The target was a START-like domain-containing protein from Bacteroidota. Its site lay mostly on β-strands, where exposed backbone and a cluster of basic side chains sat near a pair of glutamates.

Target sequence: MQTKEKYQLEVTVNASPQLLYQYISTPAGLASWYADDVRANEEIYTFVWNGVEEAAQILRKKLDDHIRFHWEDDNDASTYFEIKINVNDMTQEVSLIITDFALPNEIEEAKQLWELQINDLKAKIGAN

The binder was a nanobody (VHH), with this starting sequence: QLQLVESGGGLVQAGGSLRLSCTASGFGASTGWFRQGPGKEREFVASITASPGTTYYADSVKGRFTISRDNAKNTLYLQMNSLKSEDTAVYYCATTDEIITEPLKVSDIDYWGKGTRVTVSS

The predicted pose of the binder on its target:
Amino acid sequence: MQTKEKYQLEVTVNASPQLLYQYISTPAGLASWYADDVRANEEIYTFVWNGVEEAAQILRKKLDDHIRFHWEDDNDASTYFEIKINVNDMTQEVSLIITDFALPNEIEEAKQLWELQINDLKAKIGAN
Amino acid sequence: QLQLVESGGGLVQAGGSLRLSCTASGFGASTGWFRQGPGKEREFVASITASPGTTYYADSVKGRFTISRDNAKNTLYLQMNSLKSEDTAVYYCATTDEIITEPLKVSDIDYWGKGTRVTVSS
Repeated sequence: MQTKEKYQLEVTVNASPQLLYQYISTPAGLASWYADDVRANEEIYTFVWNGVEEAAQILRKKLDDHIRFHWEDDNDASTYFEIKINVNDMTQEVSLIITDFALPNEIEEAKQLWELQINDLKAKIGAN
Repeated sequence: QLQLVESGGGLVQAGGSLRLSCTASGFGASTGWFRQGPGKEREFVASITASPGTTYYADSVKGRFTISRDNAKNTLYLQMNSLKSEDTAVYYCATTDEIITEPLKVSDIDYWGKGTRVTVSS
């Protein structure tokens, strides 16, 4: 079994941190761009794509700053994905920094998928 | 500005009990206890989130230690039962502004107390 590796990408999003946090941290927000549906029970979010459910546990979160998840069916307890809101101190530009894990030969495809999903978020909130 | 003050440390025989307290002007979103034994690095003991009050424990203390907080008194407690010599350490109160739903790491902590010494004699 190959080991997943950490990767990161950053995508500029022209929106306030407060608005972005609603879309990255709540079931309704995530269901608008990331998954077809999202349900929550305490710290467990169930994401749905094409009728298939995937459960993830929230590991950490901070208002207007970030949220981090671990997929429950991932046997490697060290993996997670995180969506972090970044504000450049000099330019005040806002971006999302994604930290995630994938097999080495899948990282570039995974980054492309994240970029497509975040482009959907930007279109949804008018932040092109 | 924020100060965390631990109390309740002392000398106790193995098998005994001790309750630690930590008072503060306010706690962050996650609050807990760490300890540092002789010649060892500081390690996680227990934590509790501000809401809904979820608790986490190091494996070495599960079933023996209980963390709780009294929001009205701004006080965090650690009830330590069935103490062992390896529990001998300086115990630190710690807090952070992040809600963390897993064991805390030293790198997660924004504010530390000065510590209270617990010595467990055989």

All structures and binding outcomes described here were computed, not measured. Residues are numbered sequentially along each chain, without an antibody numbering scheme.

In the starting model, the binder met the target through its CDR3 loop. Binder Ile99 and Thr101 paired their backbones with target Lys61 and Leu59, respectively. Binder Ile100 lay against target Arg60, which also formed salt bridges with binder Glu98, Glu102 and Asp108. Each candidate carried one change to the template, meaning the best design up to that point, and was compared with it.

The Ile100Trp variant's predicted affinity for the target decreased sharply. In the template, binder Ile100 rested against target Arg60, whereas with tryptophan the binder could not be placed on the target with confidence. The indole ring may have been too bulky for this spot, although there was no reliable structure in which to check. The starting design remained the template.

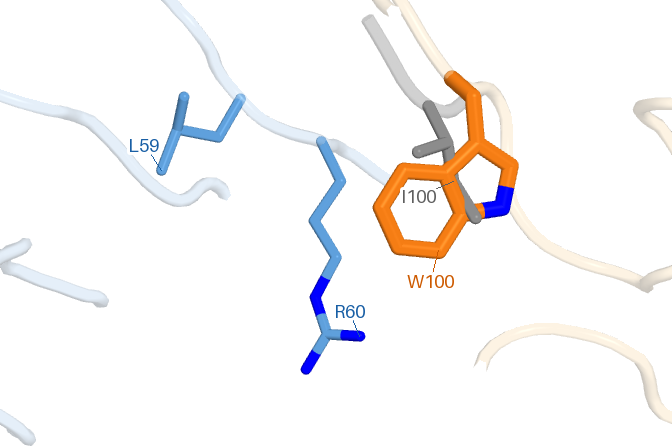
Binder change Ile100Trp, with the old side chain in gray, the new one in orange, and target Leu59 and Arg60 in blue. Here and below, any dashes link polar atoms that lie close in one sampled model; the text goes by what most predictions agree on, which may be fewer bonds.

It seemed that Ile99Leu left predicted affinity for the target much higher. Like isoleucine, the binder's leucine lay against target Lys61 and shared a backbone hydrogen bond with it. The new contacts appeared in CDR2, where binder Pro52 settled against target Glu42 and Glu43. Moving the side-chain branch one carbon away from the backbone may have let the binder seat itself better. This candidate became the template.

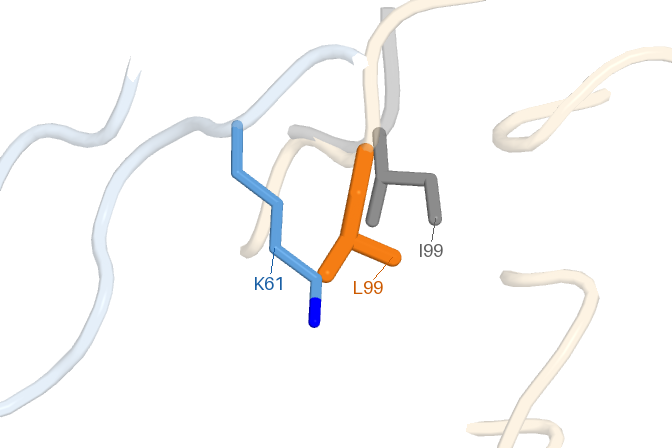
Binder change Ile99Leu beside target Lys61.

Owing to Thr101Asn, the modelled complex strengthened. Binder Thr101 had leaned on target Glu43 and hydrogen-bonded to the backbone of target Ile58 and Leu59. Asparagine kept the bond to Ile58 and the backbone pairing with Leu59, but its side chain now packed against Leu59 and hydrogen-bonded to Glu43. The longer amide probably bridged these polar partners better than a hydroxyl. Although binder Pro52 eased away from target Glu42, the change was carried forward.

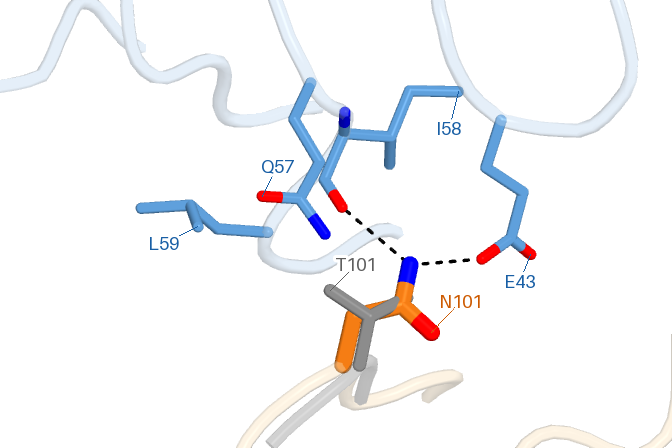
Binder change Thr101Asn with target Glu43, Gln57, Ile58 and Leu59.

The acid-to-aliphatic change Glu98Leu in the binder greatly weakened predicted binding to the target. In the template, Glu98 lay against target Arg60, Lys62 and His66, with a salt bridge to the arginine and a hydrogen bond to the histidine. A leucine side chain can form neither bond, which probably contributed, but the candidate gave no trustworthy bound arrangement to inspect. Glu98 was kept.

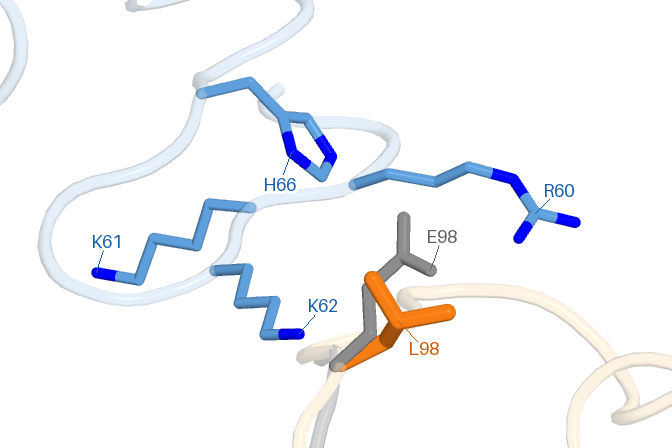
Binder change Glu98Leu with target Arg60, Lys61, Lys62 and His66.

The Ile100Tyr variant's computed affinity for the target fell steeply. Tyrosine still lay against target Arg60, as isoleucine had, but binder Glu98 and Asp108 lost their salt bridges to that arginine. This suggested that the aromatic ring held its own contact at the expense of the charged network around it. The template was unchanged.

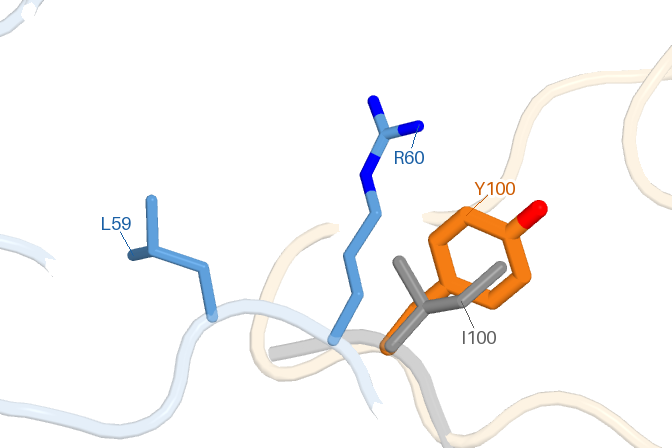
Binder change Ile100Tyr beside target Leu59 and Arg60.

Lys105Trp appeared to leave predicted affinity for the target about where it was. Binder Lys105, further along CDR3, had sat near target Arg60, putting like charges close together. Tryptophan removed the binder's charge there but only grazed the arginine. The repulsion was presumably mild, and the large ring found little to hold. The template retained its lysine.

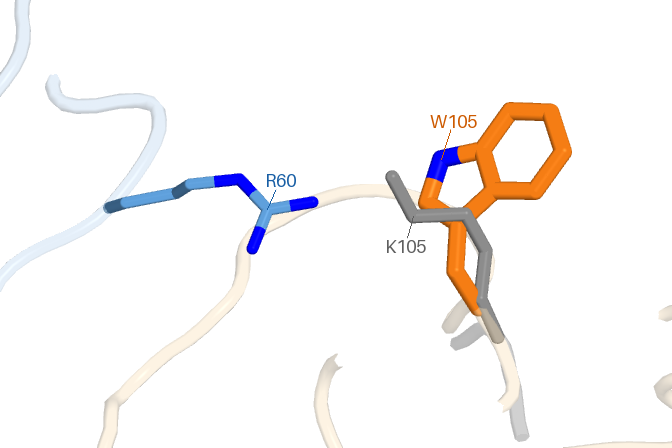
Binder change Lys105Trp with target Arg60.

With Glu102Arg, the complex was predicted to weaken severely. Binder Glu102 had formed a salt bridge with target Arg60, and the replacement put a positive charge beside that residue. Binder Lys105 no longer lay close to Arg60, but this evidently offered little relief. Turning an attraction into a repulsion was the likely cause, and the change was dropped.

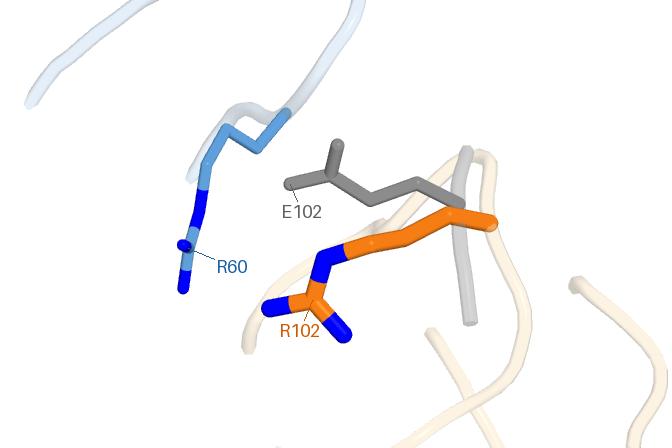
Binder change Glu102Arg beside target Arg60.

The charge-removing change Glu98Ile in the binder weakened modelled binding to the target. Isoleucine stayed in contact with target Lys62 and His66, but lacked the glutamate's hydrogen bond to His66 and both its packing and its salt bridge with target Arg60. Nonpolar contact apparently could not stand in for a carboxylate in this basic patch. The template kept Glu98.

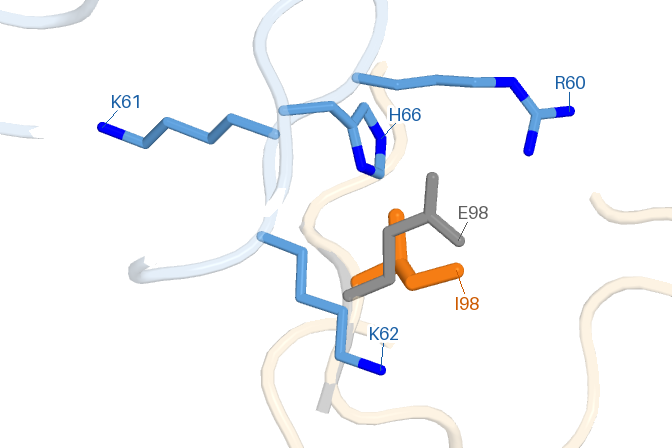
Binder change Glu98Ile with target Arg60, Lys61, Lys62 and His66.

The Asn101Ile variant's expected affinity for the target decreased. The binder's isoleucine preserved the backbone pairing with target Leu59 and rested against both that residue and target Glu43. However, the asparagine's hydrogen bonds to Glu43 and to the backbone of target Ile58 were gone. Together with the threonine result, this implied that the position rewarded well-placed polar groups more than packing alone. Asn101 stayed.

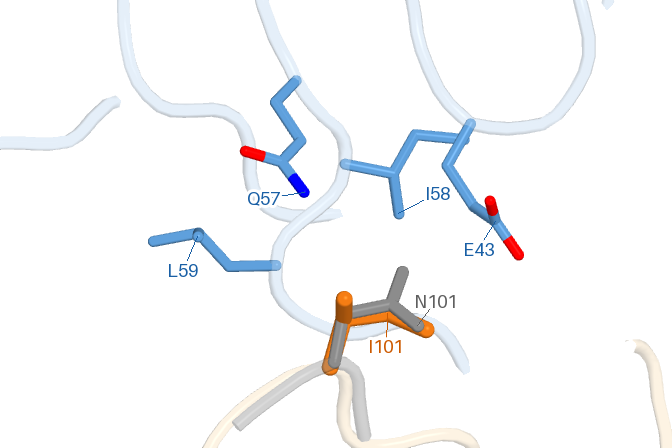
Binder change Asn101Ile with target Glu43, Gln57, Ile58 and Leu59.

Ile100Trp, now made on the template carrying Leu99 and Asn101, seemed to leave predicted affinity far lower. As before, a model with binder Ile100 against target Arg60 gave way to one with no dependable placement of the binder. The changes on either side had apparently not made room for tryptophan, and the candidate was set aside.

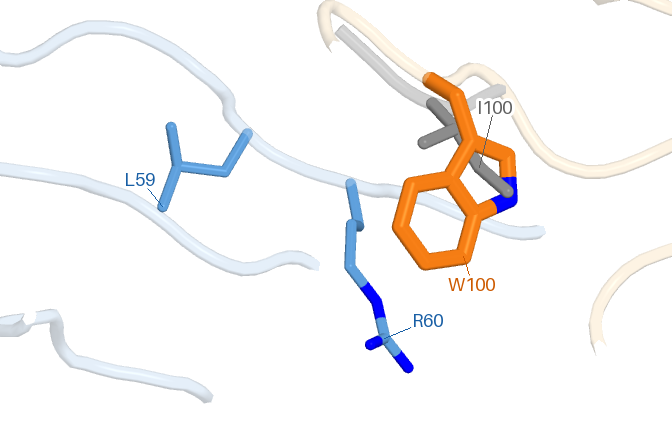
Binder change Ile100Trp beside target Leu59 and Arg60.

With Lys105Asp, the modelled complex stayed about as strong as before. The change removed the binder's positive charge near target Arg60, but the aspartate made no consistent contact with the target. An acid might have been expected to pair with the arginine, so this one was perhaps too short or pointed elsewhere. The change was not carried forward.

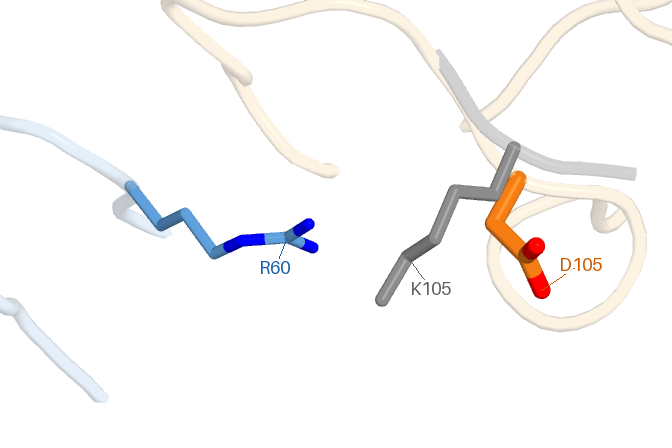
Binder change Lys105Asp with target Arg60.

The isomeric change Ile100Leu in the binder weakened predicted binding to the target. Leucine still met target Arg60, but binder Asn101 lost its packing against target Leu59, and binder Lys105 was no longer near Arg60. The swap that had helped at position 99 thus hurt next door, possibly because isoleucine's branching here helped set the shape of the loop. Ile100 was retained.

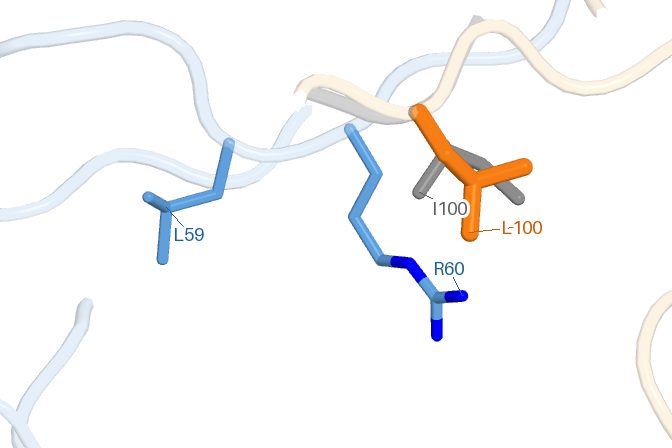
Binder change Ile100Leu beside target Leu59 and Arg60.

The Ile100Gln variant's predicted affinity for the target dropped heavily. The binder's glutamine lay against target Arg60 just as isoleucine had, so the contacts did not explain the result. One possibility, consistent with the other replacements here, was that the position needed a compact, nonpolar, β-branched side chain. The template stayed as it was.

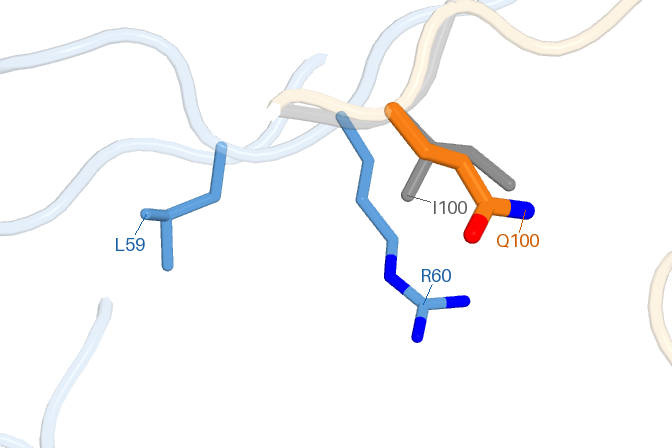
Binder change Ile100Gln with target Leu59 and Arg60.

It appeared that Lys105Thr left computed affinity for the target essentially unchanged. The binder's lysine had been near the like charge of target Arg60, while the small, neutral threonine found no lasting partner on the target. Basic, aromatic, acidic and small polar residues had all fared alike, suggesting that this side chain contributed little. Lys105 remained in the template.

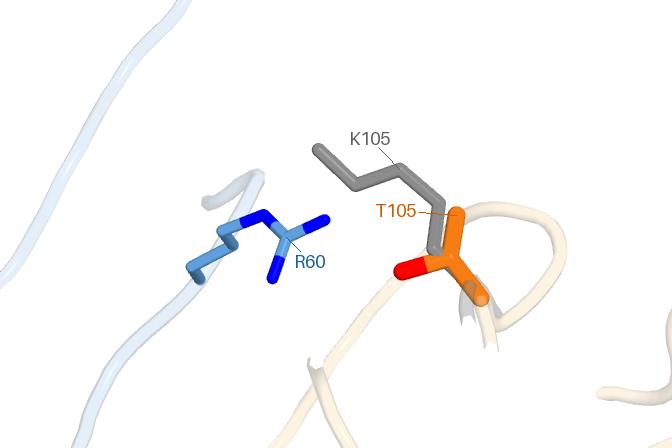
Binder change Lys105Thr with target Arg60.

Owing to Glu98Ala, the predicted complex weakened. Alanine touched only target Lys62, giving up the glutamate's salt bridge to target Arg60, its hydrogen bond to target His66 and its packing against both. Binder Asp110 gained a salt bridge to Lys62, which evidently did not make up the loss. As with leucine and isoleucine, the missing carboxylate was the probable cause, and Glu98 was kept.

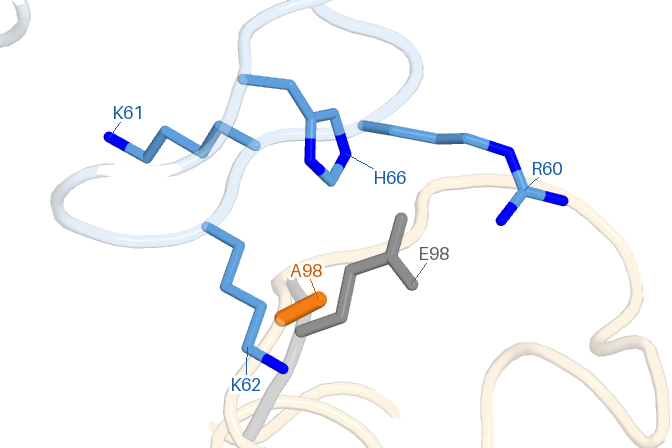
Binder change Glu98Ala with target Arg60, Lys61, Lys62 and His66.

The CDR2 change Pro52Leu in the binder strengthened predicted binding to the target. In the template, proline only brushed target Glu42 and Glu43. Leucine packed against both, and neighbouring binder Ser51 gained a hydrogen bond to Glu43. The longer side chain probably reached the nonpolar stems of the glutamates, and removing the proline ring may have freed the loop to adjust. The change was adopted.

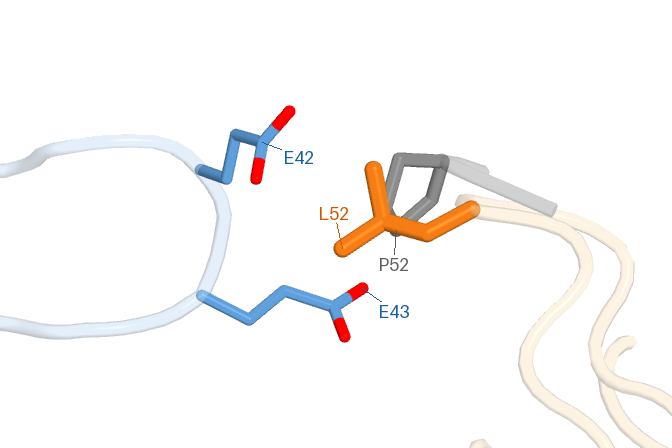
Binder change Pro52Leu beside target Glu42 and Glu43.

The best design overall combined Ile99Leu, Thr101Asn and Pro52Leu. It was predicted to bind far better than the starting nanobody, and its interface was modelled with confidence.

Final sequence: QLQLVESGGGLVQAGGSLRLSCTASGFGASTGWFRQGPGKEREFVASITASLGTTYYADSVKGRFTISRDNAKNTLYLQMNSLKSEDTAVYYCATTDELINEPLKVSDIDYWGKGTRVTVSS

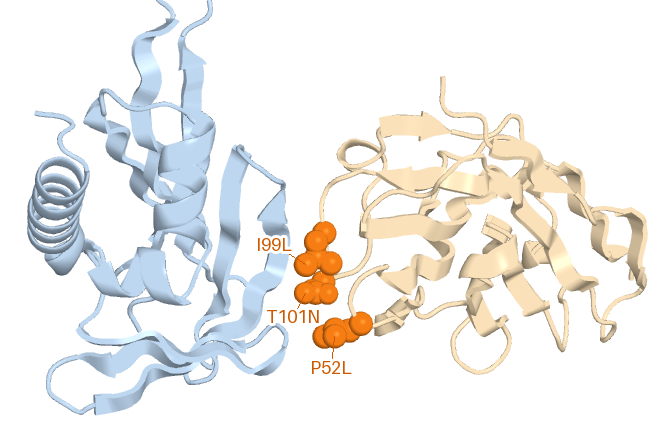
The whole final complex, with the target in pale blue, the binder in pale orange and the side chains that differ from the start as orange spheres.

Taken together, the predictions favored a binder whose CDR3 paired with the target backbone at Leu59 and Lys61 and surrounded target Arg60 with acids, namely binder Glu98, Glu102 and Asp108, the last of which was never varied. Within that loop they favored leucine at 99 against target Lys61, isoleucine at 100 against Arg60, and asparagine at 101 to hydrogen-bond with target Glu43 and the backbone of target Ile58. In CDR2 they favored leucine at 52, covering target Glu42 and Glu43, with binder Ser51 bonding alongside it.

The predictions were indifferent to the residues tried at binder position 105. They argued against removing the acid at 98, placing a positive charge at 102 or putting a nonpolar side chain at 101. They also disfavored every replacement tried for Ile100, with aromatic and polar side chains costing the most.